Engineer: The target is a PIN family toxin component of a toxin-antitoxin system from Bacteroidota.

Target sequence: MPHPGRLRLVVDTNIISYLLTSSFTSLVNGWRTGRFVVLFSEPQINELLDVLSRPRIRNRVPERIANTFITALRRNATRVETTSIVDVCRDKKDNFLLALAQDGLADLLITGDENLLVVERFGGTIILSPSEFTSAFN

Starting minibinder: EELSEEELERRFERIARRIPDPELRRIFRELYRLAEEERRRNENGSDYRILMWILFIFAIAFI

In silico complex, binder last:
């Protein structure tokens, strides 16, 4: 039986557009009501801030709104310091996701990568496809 | 299976309508437009994926 508290999720950035278009309502509702939290590493947070600061994007977003977004990011994102060295997969990106999941005590890792999906479970983390995740929460 | 551009636009417009503040709703729509421009420029680029994350967090914060 899953934990009665909040589920701790790692989401592979490669499938975020799929999740936003297929599971948006479930994700928004679950995150806002505390059914789950999404784990981010500091490099991932810095990348979000970097893209938002680029002239093409910054020039379209008033500074006041950008600052409100940064405040919201800090309130809603769960930061994880990644210190583990994972060398299970050949792809560095996959090992980074596993390290984040391990250090963040993630319950779920959501990915479309077959190399991760065949692992099925890494420590206490269950690895799910986007469709498996959507089915479980709806 | 990838959704058509028309279907993606409809889904993101449905999301935008859930943002109560008109100024934030307009900025959400502008960010979506920028994300689509980035996708067309470099579909596999990190900027598109990061913009999608920004749209998601924006929705979380302001719906």
């Amino acid at each position: 039986m899953p934990h009665p508290g909040r589920l701790r999720l790692v989401v592979d950035t490669n499938i975020i557009s799929y999740l936003l278009t297929s599971s948006f309502t479930s994700l928004v509702n679950g995150w806002r009501t505390g059914r789950f939290v999404v784990l981010f590493s500091e490099p991932q947070i810095n990348e979000l801030l970097d893209v938002l600061s680029r002239p093409r994007i910054r020039n379209r977003v008033p500074e006041r709104i950008a600052n409100t977004f940064i405040t919201a990011l800090r309130r809603n994102a769960t930061r994880v310091e990644t210190t583990s060295i994972v060398d299970v997969c050949r792809d560095k990106k996959d090992n980074f996701l596993l390290a984040l999941a391990q250090d963040g005590l993630a319950d779920l890792l959501i990915t479309g990568d077959e190399n991760l999906l065949v692992v099925e479970r890494f420590g206490g983390t269950i690895i799910l496809s986007p469709s498996e995740f959507t089915s479980a929460f709806n | 299976e990838e959704l058509s551009e028309e279907e993606l636009e409809r889904r993101f417009e449905r999301i935008a309508r859930r943002i109560p503040d008109p100024e934030l709703r307009r900025i959400f729509r502008e960010l979506y437009r920028l994300a689509e421009e980035e996708r067309r420029r470099n579909e596999n680029g990190s900027d598109y994926r990061i913009l999608m994350w920004i749209l998601f967090i924006f929705a979380i914060a302001f719906i």

Analyst: Every structure and outcome here is a prediction, with no binding measurements behind it.

Engineer: The first mutant changes the binder by Glu1→Pro, Glu30→Ile and Ser46→Arg. How does it fare?

Analyst: The predicted effect is positive, so it becomes the reference, the running best on which new edits are made. Ser46 only grazes target Glu47, whereas Arg46 forms salt bridges with target Glu47 and Asp50, despite the target's nearby Arg54. Ile30 gives up a salt bridge to target Arg60 but stays against it, and position 1 makes no lasting contact. The new charge pairing is a plausible cause, though no edit is isolated.

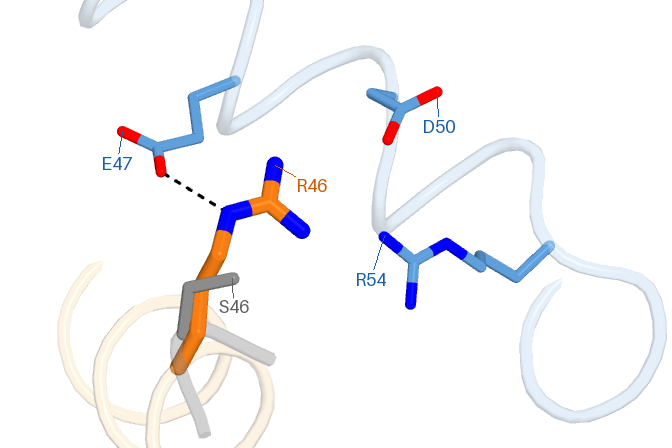
Ser46→Arg, with the old side chain gray, the new one orange, and target Glu47, Asp50 and Arg54 blue. Each close-up shows one of several predicted models, with close polar atoms joined by dashes; the discussion ignores those that don't recur across predictions.

Engineer: What about Leu34→Phe, Glu37→Leu and Phe56→Arg?

Analyst: That mutant scores far below the reference. Phe56 lies against the target's Phe24, Leu27, Val28 and Trp31, while arginine reaches only Leu19 and Phe24 there. A charge in this hydrophobic patch is probably costly. However, Leu37 also loses a salt bridge to target Arg56, which Phe34 now touches, so the blame may be shared.

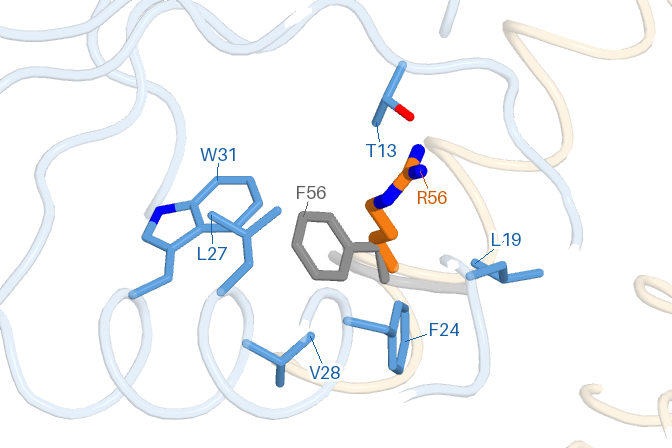
Phe56→Arg among target Leu19, Phe24, Leu27, Val28 and Trp31.

Engineer: And Arg46→Asn with Trp53→Tyr?

Analyst: The prediction is about level. Asn46 replaces the salt bridges with a hydrogen bond to target Glu47. Tyr53 keeps the target's Thr13, Ile16 and Phe40, exchanging Val11 and Val38 for Leu48. Both substitutions seem tolerable, unless their effects cancel, and neither is carried forward.

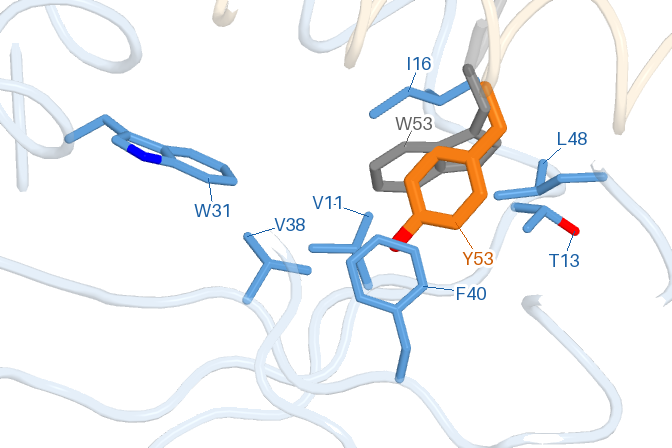
Trp53→Tyr beside target Val11, Thr13, Ile16, Val38, Phe40 and Leu48.

Engineer: How do Leu8→Gly and Glu38→Asp do?

Analyst: They are expected to hurt. Position 8 has no stable target contact either way, and Asp38 retains the salt bridge to target Arg56, so their contacts explain little. Glycine may destabilize the binder's first helix, and binder Leu31 also loses touch with target Val61.

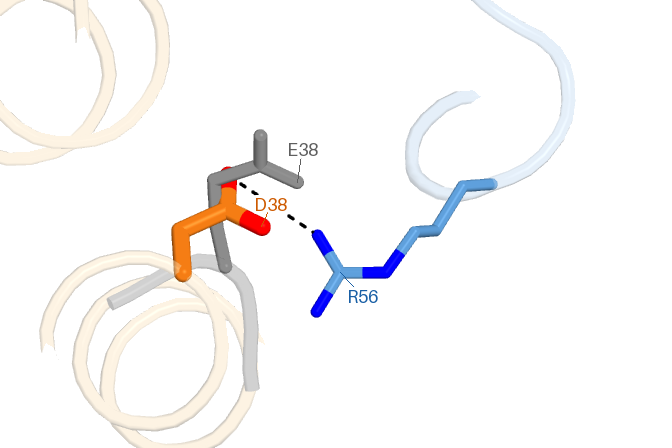
Glu38→Asp next to target Arg56.

Engineer: What happens with Leu3→Met and Ala61→Phe?

Analyst: There is no clear predicted change, so the reference stands. Near the end of the binder's third helix, Ala61 hardly reaches the target, while Phe61 meets its Phe69, Ala72, Leu73 and Asn76. Met3 loosens a contact with target Thr21. Covering more surface brings no net gain here.

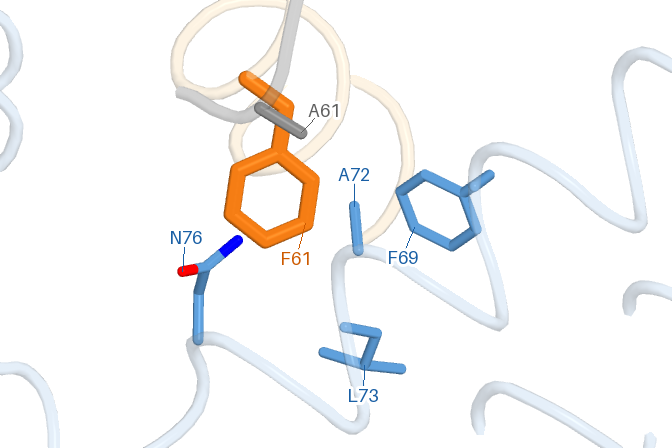
Ala61→Phe with target Phe69, Ala72, Leu73 and Asn76.

Engineer: Suppose Leu3→Met comes with Phe62→Trp instead?

Analyst: That pair comes out behind in the prediction. Phe62 rests on target Thr68 and Phe69, but the larger tryptophan only brushes Thr68. Met3 keeps its contact with target Thr21 and also appears in the previous, neutral mutant, so a poor fit at 62 is the likelier cause.

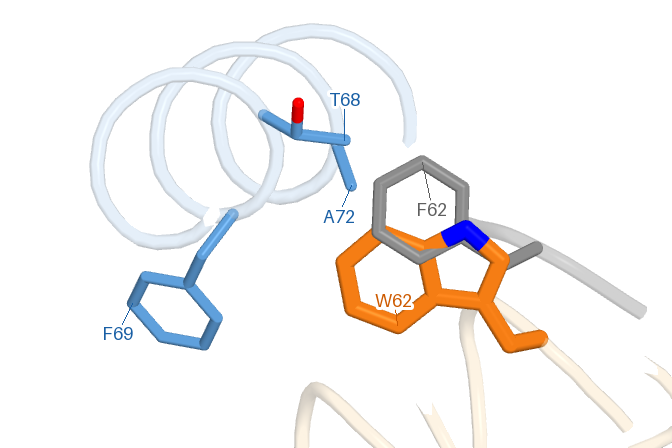
Phe62→Trp near target Thr68, Phe69 and Ala72.

Engineer: What of Glu38→Asp, Asp47→His and Tyr48→Phe?

Analyst: The predicted effect is negative. Asp47, early in the third helix, pairs with the charge of target Arg54. Histidine offers a hydrogen bond instead, probably a weaker attraction. Phe48 loses a faint contact with target Ser17, and Asp38 still pairs with target Arg56. Their shares cannot be separated.

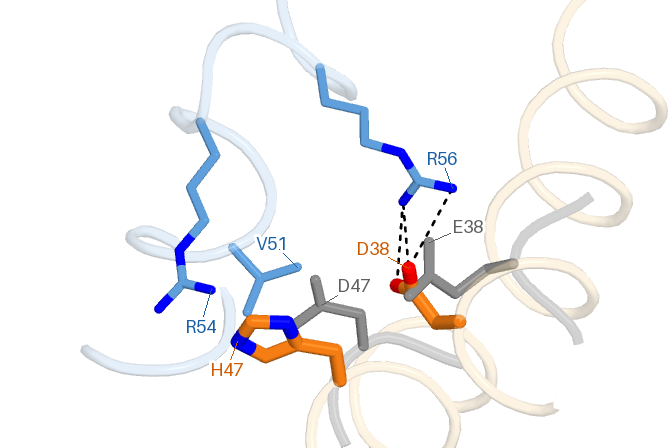
Asp47→His and Glu38→Asp with target Val51, Arg54 and Arg56.

Engineer: How about Trp53→Asp, Ile57→Leu and Ile60→Ala?

Analyst: By the model, this mutant is far less likely to bind. Asp53 trades broad hydrophobic contact for a hydrogen bond to target Thr13 and a salt bridge to target Lys93. Leu57 loses isoleucine's close fit against the target's Trp31, Phe69 and Leu73, and Ala60 keeps only target Trp31. The binder also shifts, perhaps because neighboring anchors on one helix weaken together.

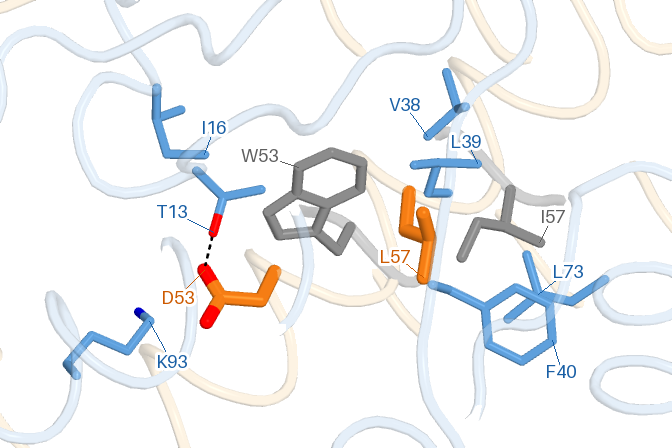
Trp53→Asp and Ile57→Leu amid target Thr13, Ile16, Phe40, Leu73 and Lys93.

Engineer: And Leu31→Ile plus Leu51→Arg?

Analyst: They are expected to hurt badly. Leu51 sits against target Val51 and Ile57. Arginine abandons these and brings a positive charge near target Arg54 and Arg56, which suggests repulsion. Ile31 also loses target Val61, and the salt bridge from binder Glu38 to target Arg56 disappears.

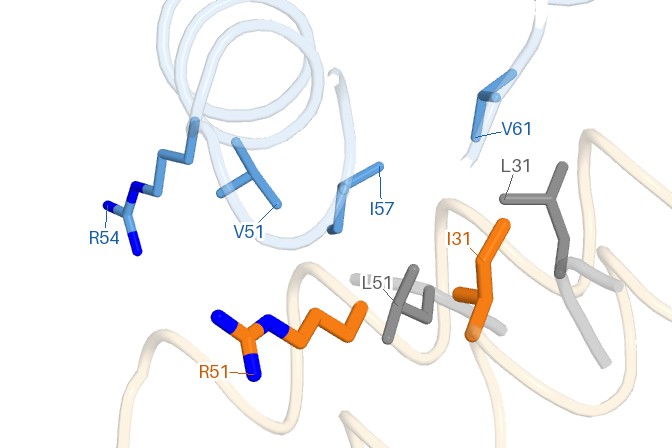
Leu51→Arg and Leu31→Ile with target Val51, Arg54, Ile57 and Val61.

Engineer: Where do Ile27→Val and Ala59→Tyr land?

Analyst: They score below the reference. In the second helix, the shorter Val27 holds target Val61 and Ile65 but lets go of Pro62. Tyr59 gains contact with target Phe24 and Val28, plus a backbone hydrogen bond to target Arg32. Either the lost contact or the added bulk could outweigh those gains.

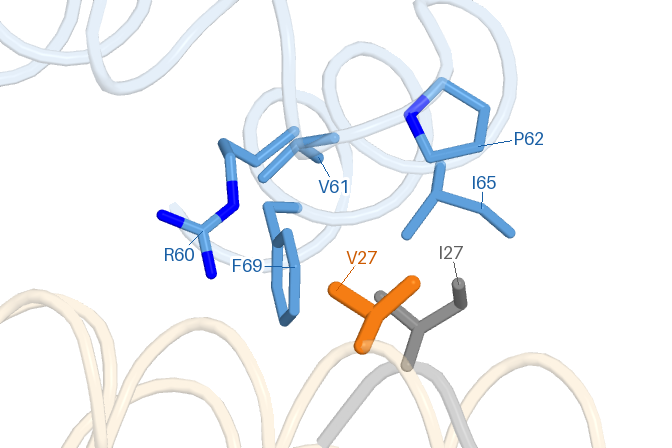
Ile27→Val beside target Val61, Pro62 and Ile65.

Engineer: What do Phe12→Leu and Leu34→Val give?

Analyst: Roughly a tie in the prediction, and neither is kept. Leu12, in the first helix, has a fainter contact with target Leu20 than phenylalanine does. Val34 still meets target Ile57 and Arg60, so a smaller hydrophobic side chain appears sufficient there.

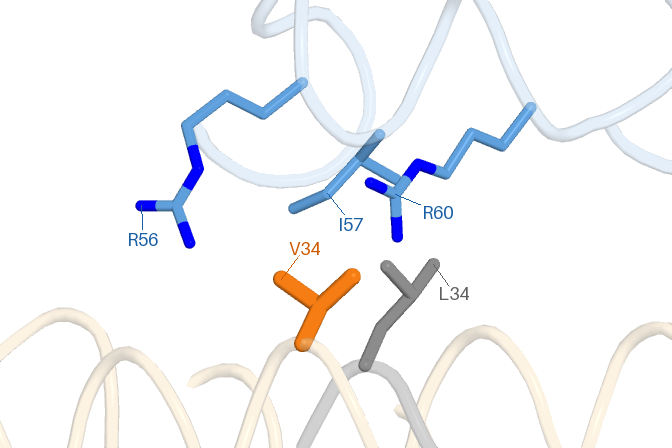
Leu34→Val near target Arg56, Ile57 and Arg60.

Engineer: How does Trp53→Glu with Ile60→Tyr compare?

Analyst: It scores about even, leaving the reference unchanged. Glu53 gives up most of tryptophan's hydrophobic contacts but hydrogen-bonds to target Thr13 and touches target Leu48. Tyr60 loses target Val28 and adds a hydrogen bond to target Asn76. A large ring at 53 thus looks dispensable, at least in this pairing.

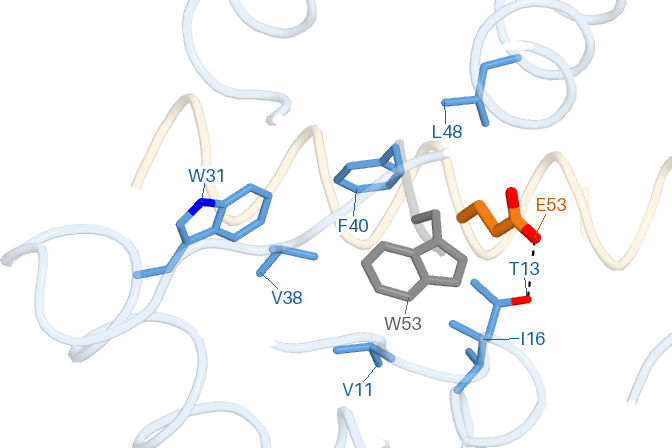
Trp53→Glu among target Val11, Thr13, Ile16, Phe40 and Leu48.

Engineer: And Leu8→Met, Trp53→Asp and Ile60→Phe?

Analyst: This mutant falls behind in the prediction. Asp53 hydrogen-bonds to target Thr13 as glutamate does, but misses target Leu48. Phe60 touches target Asn76 without tyrosine's hydrogen bond, and Met8 picks up target Ser17. Aspartate may be too short for this site, and it suits helices less well, though the other edits could contribute.

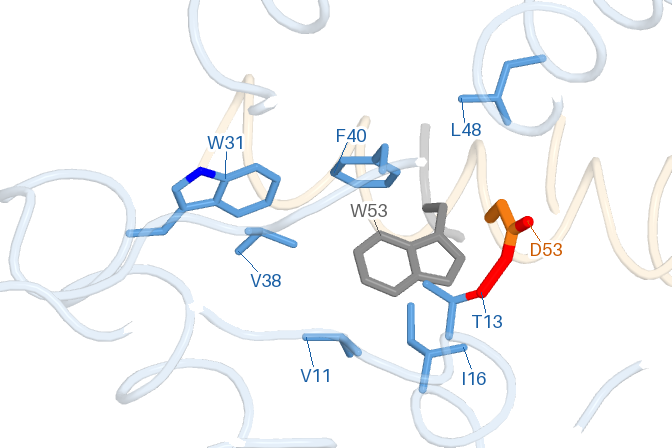
Trp53→Asp with target Val11, Thr13, Ile16, Phe40 and Leu48.

Engineer: What follows from Leu24→Asp, Asp47→Glu and Ile60→Ala?

Analyst: Binding becomes less likely, by the model. Asp24 loses leucine's hydrophobic contact with target Ile65, while Glu47 preserves the salt bridge to target Arg54. Ala60 stays on target Trp31 but releases Val28 and Arg32. Thinner hydrophobic contact is a reasonable explanation, without pointing to one edit.

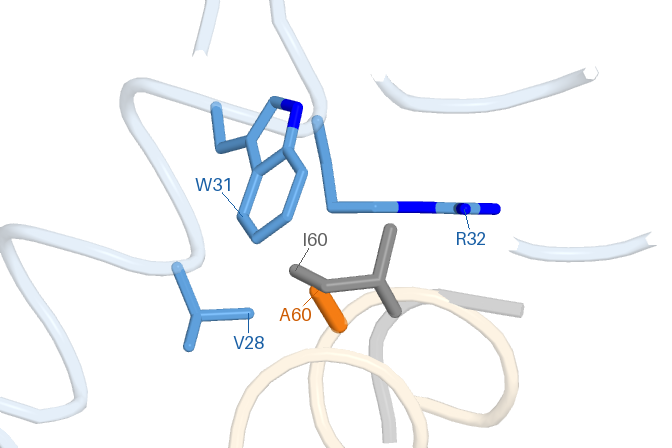
Ile60→Ala beside target Val28, Trp31 and Arg32.

Engineer: What about Arg41→Asp and Phe62→His?

Analyst: Their predicted effect is negative. Asp41 removes a positive charge near target Arg56 but forms no lasting contact of its own. His62 loses target Phe69 and only skims Thr68, much as tryptophan does. That repetition suggests phenylalanine suits this spot particularly well.

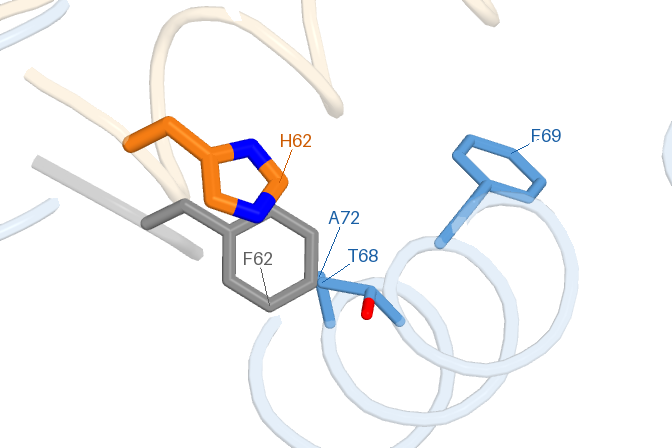
Phe62→His with target Thr68, Phe69 and Ala72.

Engineer: And Asn44→Leu together with Ala59→Val?

Analyst: The mutant scores below the reference. Loop position 44 has no stable target contact with either residue. Val59 gains target Phe24 and Val28, while binder Arg49 loses target Asn14. The contacts give no clear reason, though both mutants that enlarge Ala59 fall behind.

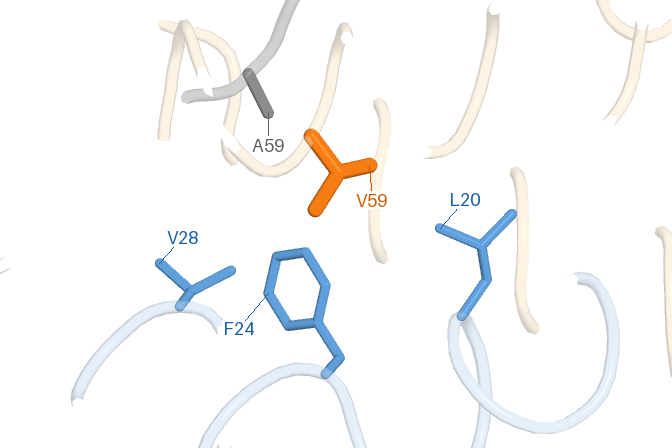
Ala59→Val near target Leu20, Phe24 and Val28.

Engineer: How do Arg41→Glu and Ala61→Leu fare?

Analyst: They are expected to help, and this mutant becomes the reference. Glu41, late in the second helix, turns a like-charge encounter with target Arg56 into a salt bridge, which the shorter aspartate does not make. Leu61 nestles against the target's Phe69, Ala72, Leu73 and Asn76. Phenylalanine reaches those same residues without a net gain, so the charge reversal may matter more, but leucine could also fit better.

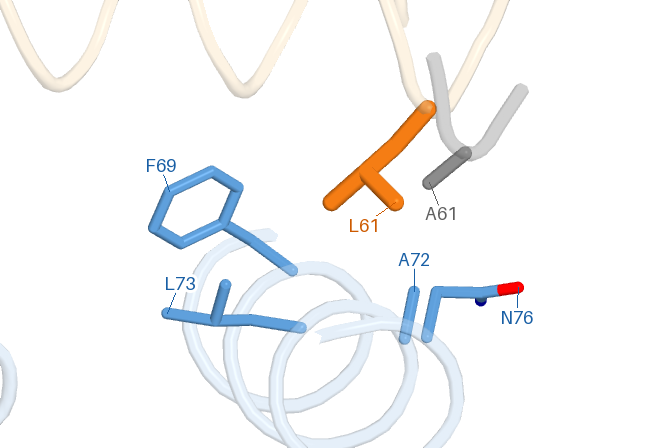
Ala61→Leu among target Phe69, Ala72, Leu73 and Asn76.

Engineer: What happens with Trp53→Gln and Ile60→Ala?

Analyst: The pair comes out ahead in the prediction, and both edits join the reference. Gln53 leaves tryptophan's hydrophobic partners, stays against target Thr13 and hydrogen-bonds to target Asn14. A neutral amide may suit these polar residues without burying a charge. Ala60 keeps target Phe24 and Trp31, loses Val28, and gains a backbone hydrogen bond to target Arg32. Ala60 also appears in two losing mutants, so its own value is uncertain.

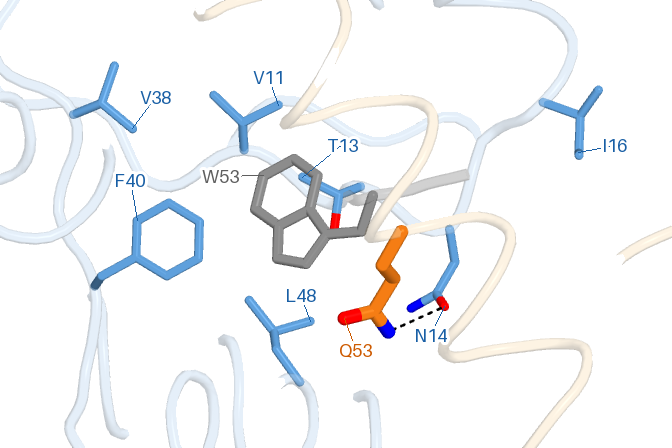
Trp53→Gln with target Val11, Thr13, Asn14, Ile16, Phe40 and Leu48.

Engineer: And Leu3→Phe with Phe12→Tyr?

Analyst: The predicted effect is about neutral, so neither is adopted. Phe3 turns a glancing contact with target Leu20 into a fuller one and adds target Ser17. Tyr12 meets the same target residues as phenylalanine, Ile16, Leu19 and Leu20, with no evident benefit from its hydroxyl.

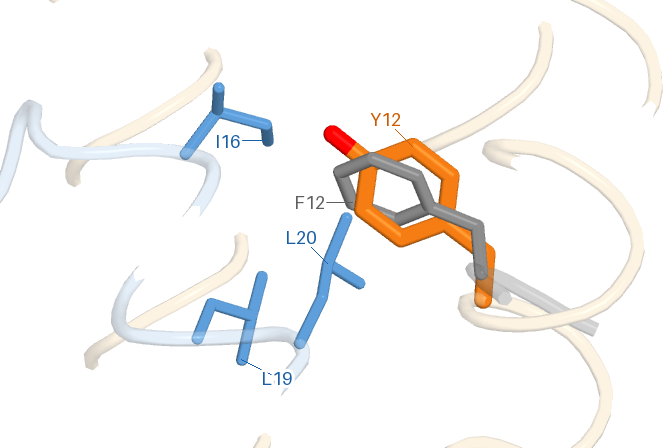
Phe12→Tyr beside target Ile16, Leu19 and Leu20.

Engineer: Which design is best overall?

Analyst: The one carrying Glu1→Pro, Glu30→Ile, Arg41→Glu, Ser46→Arg, Trp53→Gln, Ile60→Ala and Ala61→Leu. It scores far above the start, and its interface is predicted with confidence.

Final sequence: PELSEEELERRFERIARRIPDPELRRIFRILYRLAEEERRENENGRDYRILMQILFIFAALFI

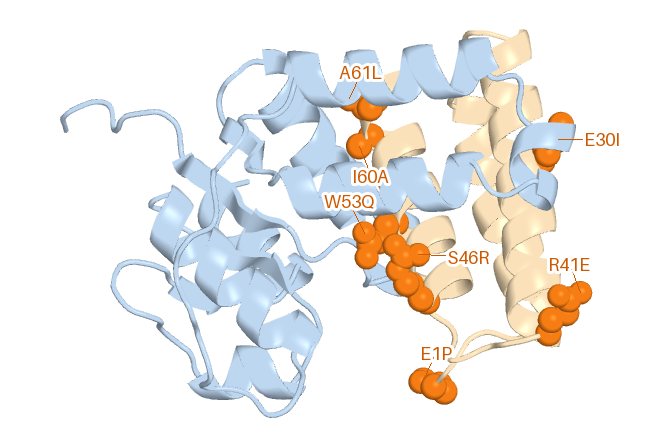
The whole final complex, with the target pale blue, the binder pale orange and the side chains that differ from the start as orange spheres.

Engineer: So what does this target want from a binder?

Analyst: The predictions favor a hydrophobic face on the third helix. Binder Ile50 and Leu51 cover the area around target Val51, binder Phe56 meets target Phe24 and Leu27, and binder Ile54, Ile57, Phe58, Leu61 and Phe62 surround target Phe69. The binder's Leu24, Ile27, Leu31 and Leu34 extend that face along the target's Ile57, Val61 and Ile65.

They also favor matched charges alongside it: binder Glu37, Glu38 and Glu41 facing target Arg56, and an acid at 47 facing target Arg54. Binder Arg46 pairs with target Glu47 and Asp50, although a mutant with asparagine does about as well. At binder position 53, the best design has a neutral, polar glutamine, accompanied by alanine at 60.

The predictions argue against arginine at binder positions 51 and 56, aspartate at 24, 38 or 53, larger residues at 59, and tryptophan or histidine at 62. Each of these comes from mutants with several edits, so the preferences at single positions remain inferences.